User: The target is a glycoside hydrolase family 81 protein from Mycena.

Target sequence: MRFSATLAVLASVVGFATAADNRLLYQLPSSETPVSFAVAFGNACASYAPALGAGLTFRYFQVQPGNFQGQNTETQAKIFCSFQDAAGVASLFTNEVATSVGATAL

Starting minibinder sequence: QEEEKEFEVRLSEDEVYELKYSPKKNKEGKFKVFVLQKPKSSTLNIFGWPGEEPTKEQLKEILSQ

Here is the predicted structure of the unmutated complex.
């Protein structure tokens, strides 16, 4: 067997640590659309100095218009900003970055 | 002046998405902004990715959030 189920064993262990919902709900600045906010939030996220100074690597960010009920798609969004260490362990800086670009936690 | 690229992404036989992206608004080139949307849906998933295009496996991870 070329892949002998070694990956399957690791997947079984990882399966118990299922992904949590990393998204946090924010009110967007009134001057921004969801897309323009995503650019501003993303620029701040990818260049977030405390994370970079800690040796972390930008992983990705996400902006999903609307609240958790799909309402207010022009003024609210579920967002996160993610970095990773050398082992691939994720760290979030969502609150710090969102506040720095004028969004308000809800 | 917008340069958008659009791709149909099939994650399974019944699960098809439209992936759009634009290289604009990233002054340092650290990411590209992607919009992932199911056809006939108004729901968007906007994300910033540090490479050219995420793989199908990475798209599934992004959608699982």
């Amino acid at each position: 067997m070329r892949f002998s189920a070694t990956l399957a064993v690791l997947a079984s262990v990882v399966g118990f640590a299922t992904a949590a919902d990393n998204r946090l709900l924010y009110q967007l600045p009134s001057s921004e659309t969801p897309v323009s906010f995503a650019v501003a939030f993303g620029n701040a996220c990818a260049s977030y100095a405390p994370a970079l100074g800690a040796g972390l690597t930008f992983r990705y960010f996400q902006v999903q218009p609307g609240n958790f009920q799909g309402q207010n798609t022009e003024t609210q969004a579920k967002i996160f900003c993610s970095f990773q260490d050398a082992a691939g362990v994720a760290s979030l800086f969502t609150n710090e970055v969102a506040t720095s670009v004028g969004a308000t936690a809800l | 002046q917008e340069e958008e690229k659009e791709f149909e992404v099939r994650l399974s036989e019944d699960e098809v998405y439209e992936l759009k992206y634009s290289p604009k608004k990233n002054k340092e080139g650290k990411f590209k902004v992607f919009v992932l949307q199911k056809p006939k849906s108004s729901t968007l998933n906007i994300f910033g990715w540090p490479g050219e295009e995420p793989t199908k496996e990475q798209l599934k991870e992004i959608l699982s959030q």

Reply: All structures and changes in binding discussed here are computational predictions, with no measurement to confirm them.

User: What do the binder substitutions p.Lys32Val and p.Asn45Pro do?

Reply: This design is predicted to bind far worse, so the starting sequence remains the incumbent. Binder Asn45, in strand 4, hydrogen-bonds to target Gln62 and lies against target Gln64, while binder Lys32 has no lasting contact. The variant cannot be placed reliably on the target. Proline may distort the strand, though its effect is not isolated.

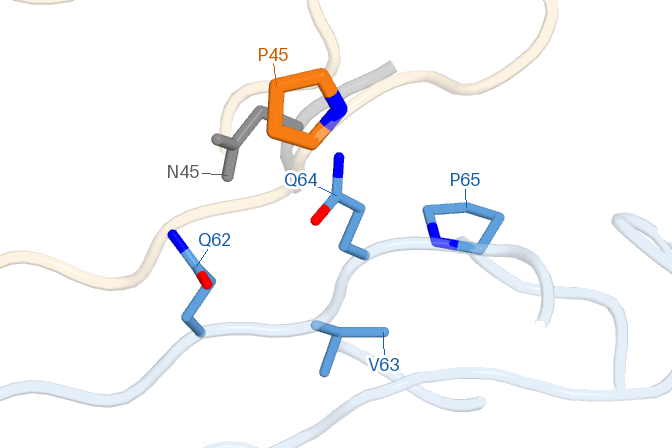
Binder p.Asn45Pro beside target Gln62 and Gln64, with the old side chain gray, the new one orange and target residues blue. These views use one predicted model apiece and draw its polar contacts as dashes; the discussion ignores those that don't recur across predictions.

User: What about p.Leu44Trp with p.Gln65Ala?

Reply: The pair is predicted to be tolerated, without gain, and the incumbent stays. Binder Trp44 keeps leucine's contact with target Pro65 and adds target Val35. Binder Ala65 retains a backbone hydrogen bond to target Arg23 but gives up target Asn22, Gln62 and Phe80. The effects may cancel, or both may be small.

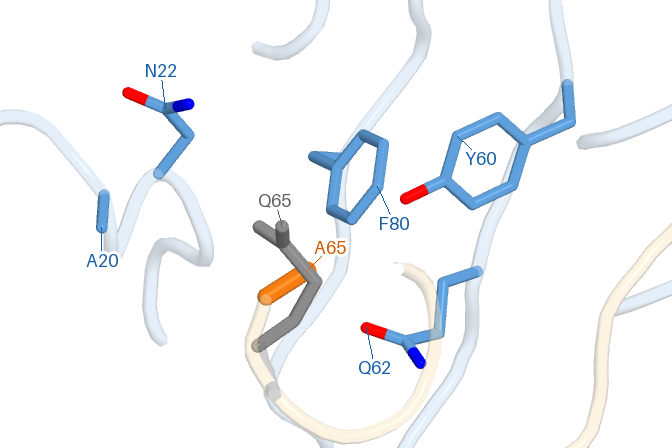
Binder p.Gln65Ala with target Asn22, Gln62 and Phe80.

User: And p.Lys25His, p.Gly48Lys and p.Glu61Ile?

Reply: They are predicted to destabilize the complex severely and are discarded. In the incumbent, binder Lys25 touches target Val39, binder Gly48 pairs backbone to backbone with target Phe61, and binder Glu61 forms a salt bridge with target Arg59. No dependable bound arrangement emerges afterward. Crowding at the glycine and loss of the charge pair are both plausible causes.

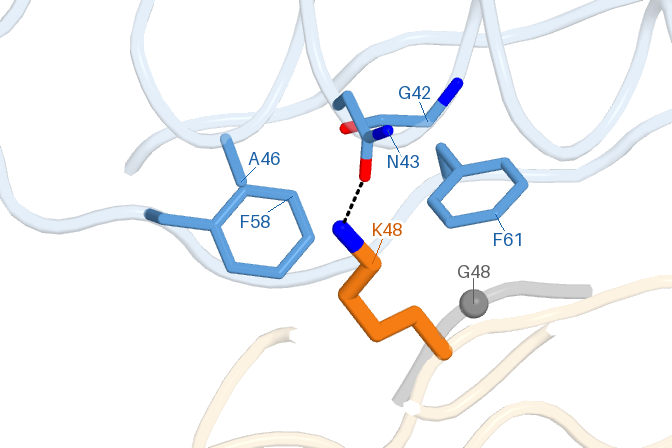
Binder p.Gly48Lys with target Phe58 and Phe61.

User: How do p.Asn26Leu, p.Lys30Met and p.Ile46Leu fare?

Reply: The design is predicted to bind worse and is dropped. Binder Leu26 reaches target Val39, and binder Met30 preserves the contact with target Ala46. Binder Leu46 keeps most of isoleucine's contacts but loses target Pro65, while binder Ile62 and Gln65 let go of target Gln62. Isoleucine's branching may suit this strand and its hydrophobic patch better.

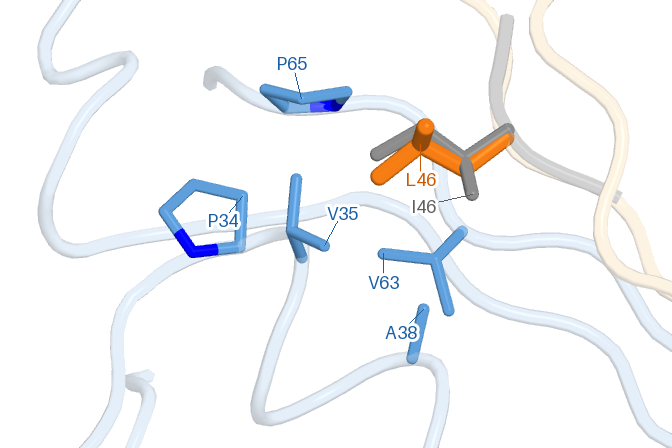
Binder p.Ile46Leu with target Pro34, Val35, Val63 and Pro65.

User: What follows from p.Ser22Ile and p.Lys27Leu?

Reply: This pair is predicted to bind better and becomes the incumbent. Binder Ile22 meets target Val35, where serine had no stable contact, and binder Leu27 grazes target Val39 as well as Asn43. Elsewhere, binder Lys24 gains target Val39, binder Pro50 gains target Arg59, and binder Asn26 forms a backbone hydrogen bond with target Asn43. A more hydrophobic loop may settle better against the target helix.

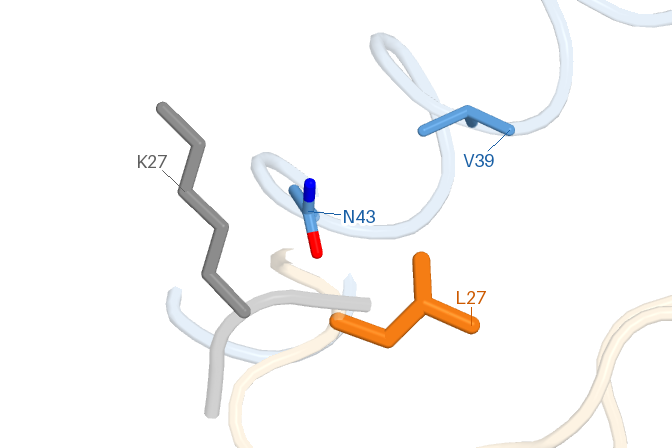
Binder p.Lys27Leu with target Val39 and Asn43.

User: What about p.Ile46Gln and p.Glu61Ser?

Reply: They are predicted to be very damaging, so the incumbent stands. Binder Gln46 keeps the backbone pairing with target Val63 and contact with target Val35, but loses packing against target Pro34, Val63 and Pro65. Binder Ser61 cannot replace the salt bridge to target Arg59. Either loss could matter.

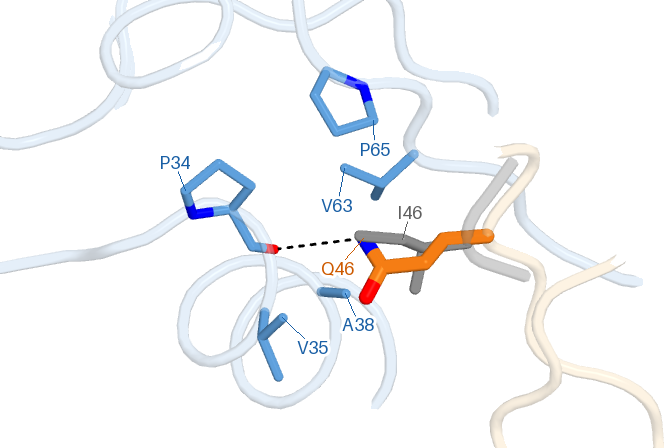
Binder p.Ile46Gln with target Pro34, Val35, Val63 and Pro65.

User: And p.Ile22Ser, p.Thr43Pro and p.Asn45His?

Reply: Binding is predicted to be worse, and none is kept. Binder Ser22 loses target Val35, and the recently gained contacts of binder Lys24 and Asn26 disappear. Binder His45 only brushes target Gln64, with which the incumbent's asparagine hydrogen-bonds. Binder position 43 stays unengaged. Both loop and strand appear to loosen.

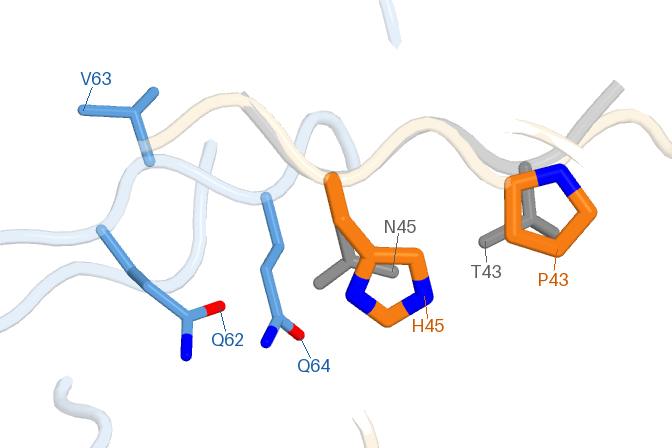
Binder p.Asn45His and p.Thr43Pro with target Gln62, Val63 and Gln64.

User: What do p.Phe31His and p.Gln65Arg do?

Reply: They are predicted to destabilize the complex and are set aside. Binder His31 loses target Gly42 and Phe61 while picking up target Phe58. Binder Arg65 gives up hydrogen bonds to target Asn22 and Arg23, and the salt bridge from binder Glu61 also goes. A more polar ring, or added positive charge near target Arg23, could be responsible.

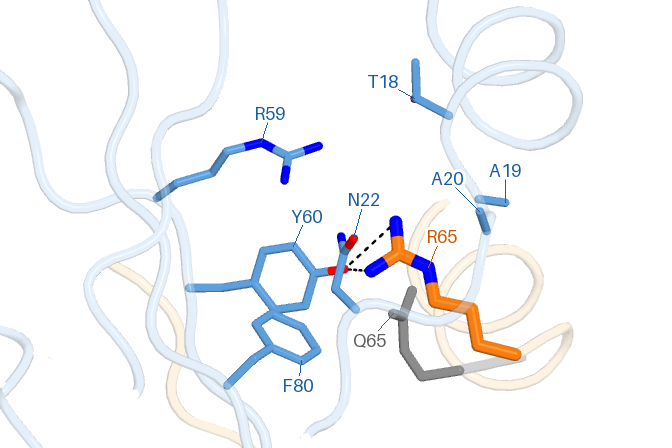
Binder p.Gln65Arg with target Ala19, Asn22 and Phe80.

User: How about p.Asn26Asp with p.Lys30Pro?

Reply: This design is predicted to bind worse, leaving the incumbent in place. Binder Asp26 preserves the backbone hydrogen bond to target Asn43, whereas binder Pro30 loses lysine's contact with target Ala46. That makes proline, which also restricts loop shape, the likelier cause.

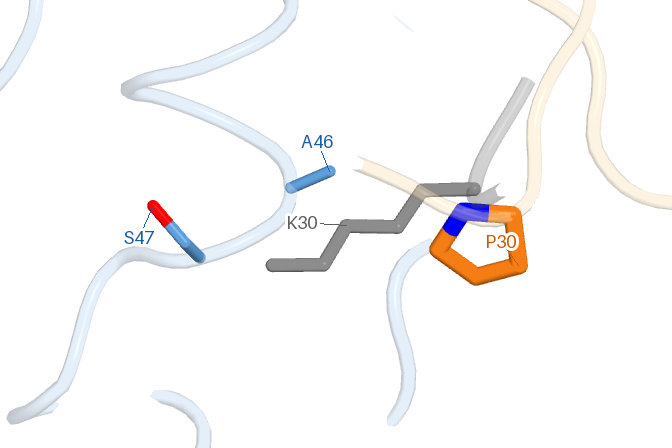
Binder p.Lys30Pro with target Ala46 and Ser47.

User: And p.Asn45Gly, p.Ile46Arg and p.Glu61Leu?

Reply: The combination is predicted to be highly damaging and is rejected. Its placement is too uncertain to assign contacts. It removes the binder side chains that hydrogen-bond to target Gln64, cover the hydrophobic patch around target Val63 and pair with target Arg59. Arginine probably suits that patch poorly, but the blame cannot be divided.

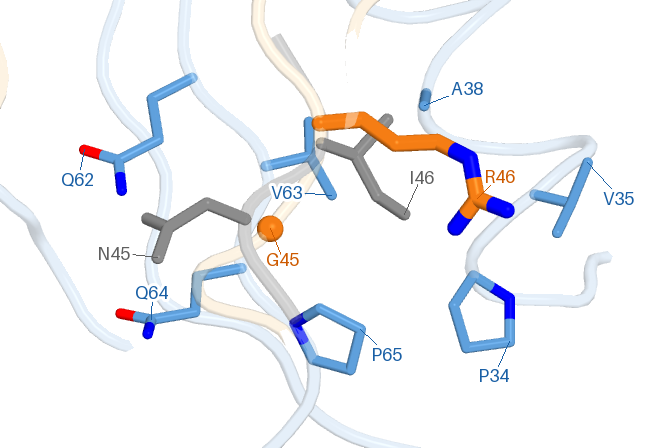
Binder p.Ile46Arg and p.Asn45Gly with target Val35, Val63, Gln64 and Pro65.

User: What happens with p.Phe7Lys, p.Glu28Asn and p.Asn45Lys?

Reply: Together they are predicted to stabilize the complex, giving a new incumbent. Unlike the unengaged glutamate, binder Asn28 nestles against target Asn43 and hydrogen-bonds with it, a role that suits a neutral amide. Binder Lys45 still lies against target Gln64 but shifts its hydrogen bond to target Gln62, despite the like charge of target Arg23 nearby. Binder position 7 stays off the interface. Credit belongs to the set.

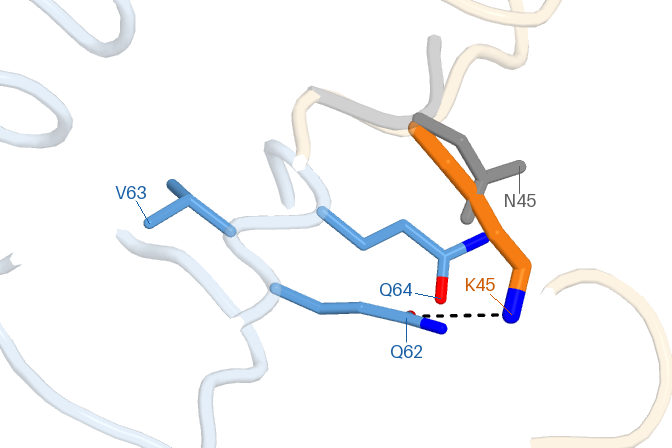
Binder p.Asn45Lys with target Gln62, Val63 and Gln64.

User: What about p.Asn26His and p.Lys45Tyr?

Reply: The pair is predicted to be damaging and is not adopted. Binder His26 maintains the backbone hydrogen bond to target Asn43. Binder Tyr45 rests on target Gln64 but loses the hydrogen bond to target Gln62. Although the charge opposition disappears, a rigid ring may fit this polar spot less well than flexible lysine.

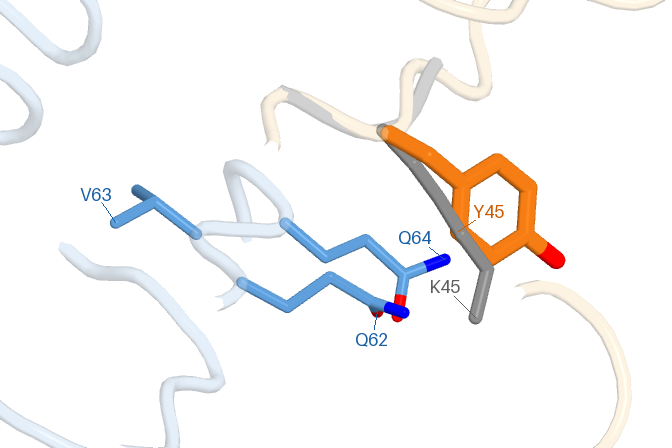
Binder p.Lys45Tyr with target Gln62, Val63 and Gln64.

User: And p.Lys45Met with p.Gly48Tyr?

Reply: This design is predicted to bind far worse, and the incumbent holds. No trustworthy complex is obtained. Methionine cannot make binder Lys45's hydrogen bond to target Gln62, and tyrosine adds bulk where binder Gly48 pairs with target Phe61. Both bulky replacements of this glycine accompany severe losses, suggesting little room, though neither occurs alone.

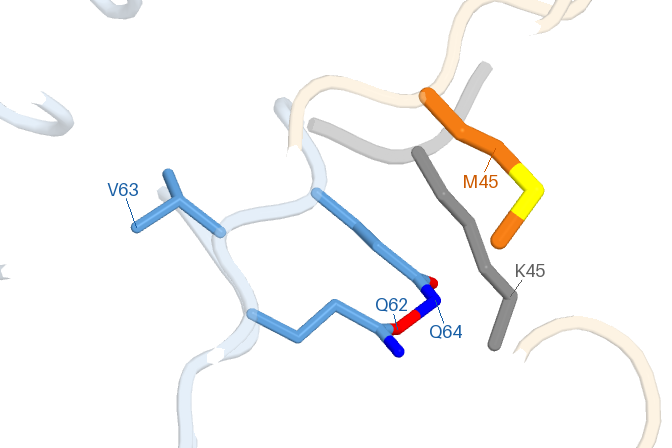
Binder p.Lys45Met with target Gln62, Val63 and Gln64.

User: How do p.Leu27Lys, p.Asn28Glu and p.Thr43Pro fare?

Reply: They are predicted to destabilize the complex and are dropped. Binder Lys27 loses target Val39, while binder Glu28 and Asn26 no longer hydrogen-bond to target Asn43. Binder Pro43 skims target Pro65, from which binder Leu44 withdraws. Restoring the original charged residues seems to release the loop, although proline may contribute.

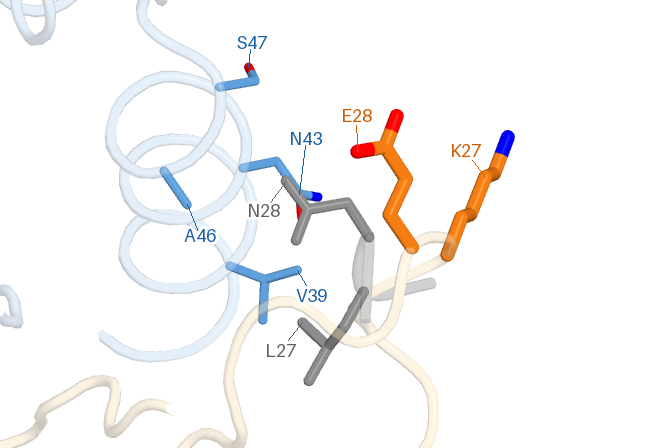
Binder p.Leu27Lys and p.Asn28Glu with target Val39 and Asn43.

User: What about p.Lys24Val and p.Leu27Val?

Reply: Predicted binding is about the same, so the incumbent remains. Binder Val24 touches target Val39 as lysine does, suggesting that this contact needs no charge. The shorter binder Val27 loses target Val39 without an evident net cost.

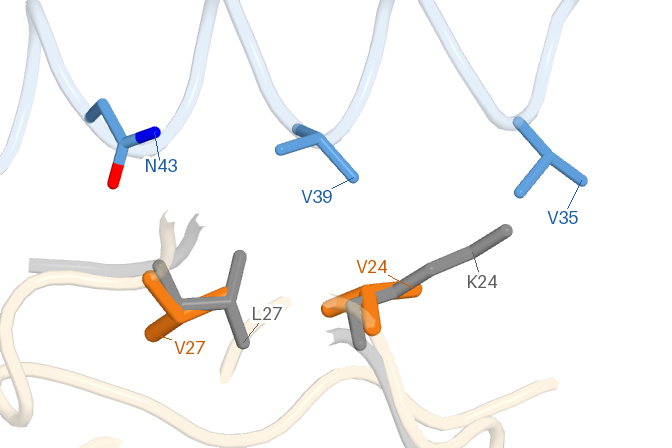
Binder p.Lys24Val and p.Leu27Val with target Val35, Val39 and Asn43.

User: And p.Glu8Ile with p.Val33Leu?

Reply: These are predicted to be advantageous, and both enter the incumbent. Binder Leu33 reaches target Phe61, which valine does not, plausibly filling a hydrophobic gap. Binder position 8 has no persistent contact either way. Binder Lys30 gains target Ser47 and binder Pro50 regains target Arg59, while binder Lys45 loses its hydrogen bond to target Gln62, so that bond appears dispensable.

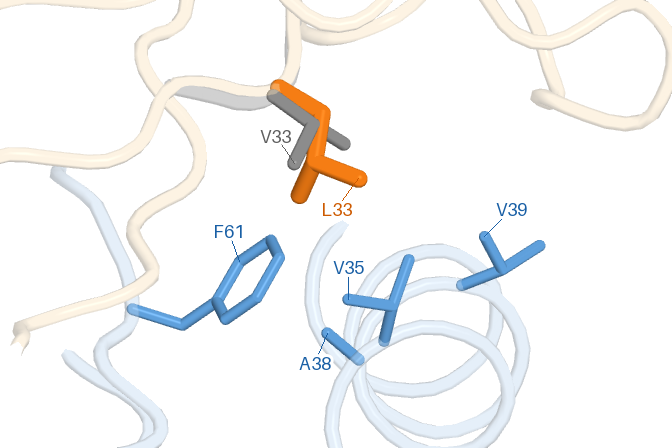
Binder p.Val33Leu with target Ala38, Val39 and Phe61.

User: What do p.Val16Ile and p.Asn26Asp do?

Reply: They are predicted to be tolerated but do not displace the incumbent. Binder position 16 stays clear of the target, and binder Asp26 keeps the backbone hydrogen bond to target Asn43. This supports the suspicion that proline caused the earlier loss when p.Asn26Asp accompanied p.Lys30Pro.

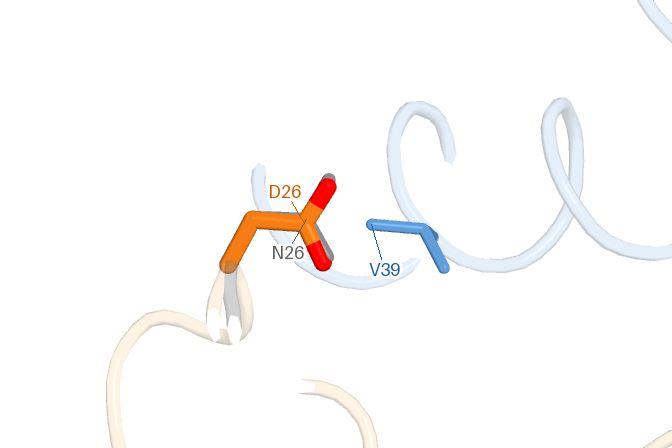
Binder p.Asn26Asp with target Val39.

User: How about p.Asn28Lys, p.Leu33Val and p.Glu53Leu?

Reply: The design is predicted to bind much worse and is discarded. Binder Lys28 stays against target Asn43 but lacks asparagine's side-chain hydrogen bond to its backbone. Binder Val33 falls short of target Phe61, and neighbouring contacts with target Val39, Ser47 and Phe58 are lost. Binder position 53 remains unengaged. Weaker loop anchoring and poorer packing may compound each other.

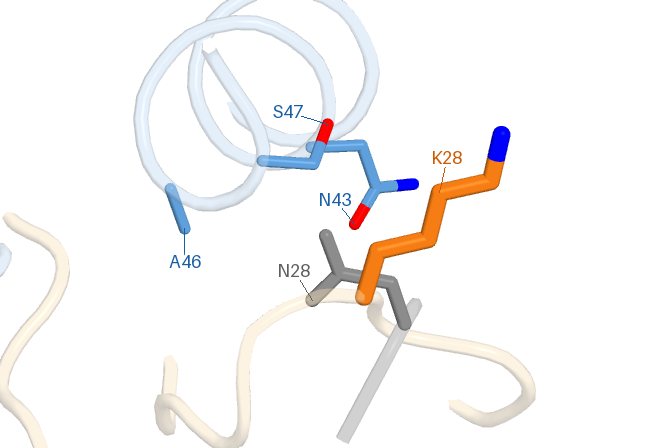
Binder p.Asn28Lys with target Asn43, Ala46 and Ser47.

User: And p.Glu3Val, p.Asp14Glu and p.Leu44Ile?

Reply: They are predicted to leave binding essentially unchanged and are not carried forward. Binder positions 3 and 14 lie outside the interface, and binder Ile44 meets target Pro65 as leucine does, consistent with a permissive hydrophobic site.

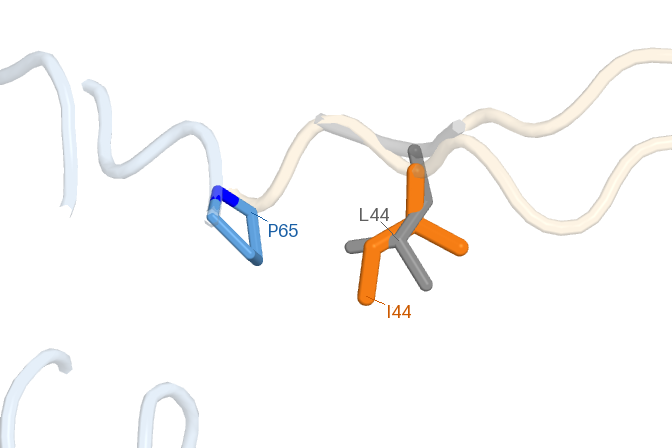
Binder p.Leu44Ile with target Pro65.

User: Which design is best overall?

Reply: The last incumbent, which is predicted to bind far better than the start and has a confidently modelled interface. It carries p.Phe7Lys, p.Glu8Ile, p.Ser22Ile, p.Lys27Leu, p.Glu28Asn, p.Val33Leu and p.Asn45Lys.

Final sequence: QEEEKEKIVRLSEDEVYELKYIPKKNLNGKFKLFVLQKPKSSTLKIFGWPGEEPTKEQLKEILSQ

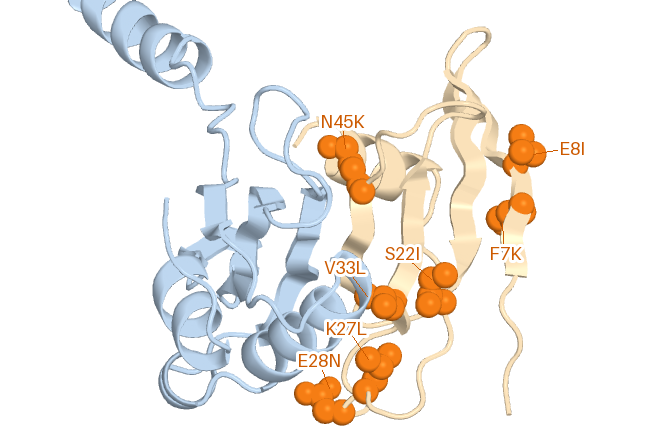
The whole final complex, with the target pale blue, the binder pale orange and side chains that differ from the start as orange spheres.

User: What does this target want from a binder?

Reply: The predictions favor a binder strand paired with the backbone of target Phe61 and Val63. On the binder, that means isoleucine at 46 for the hydrophobic patch, glycine at 48, lysine or asparagine at 45, and a hydrophobic residue at 44. Binder Phe47, Trp49 and Pro50 add packing but are never varied.

Along the target helix, they favor binder Asn28 for hydrogen bonding to target Asn43, nonpolar contact with target Val39, and binder Phe31 and Leu33 against target Phe61. Binder Glu61 supplies an acidic partner for target Arg59, while binder position 65 accepts glutamine or, apparently, alanine.

Because substitutions come in groups, each preference is an inference. In the binder, the predictions argue against bulk at 48, polar or charged residues at 46, proline at 30, 43 or 45, aromatic rings at 45, and removing the negative charge at 61.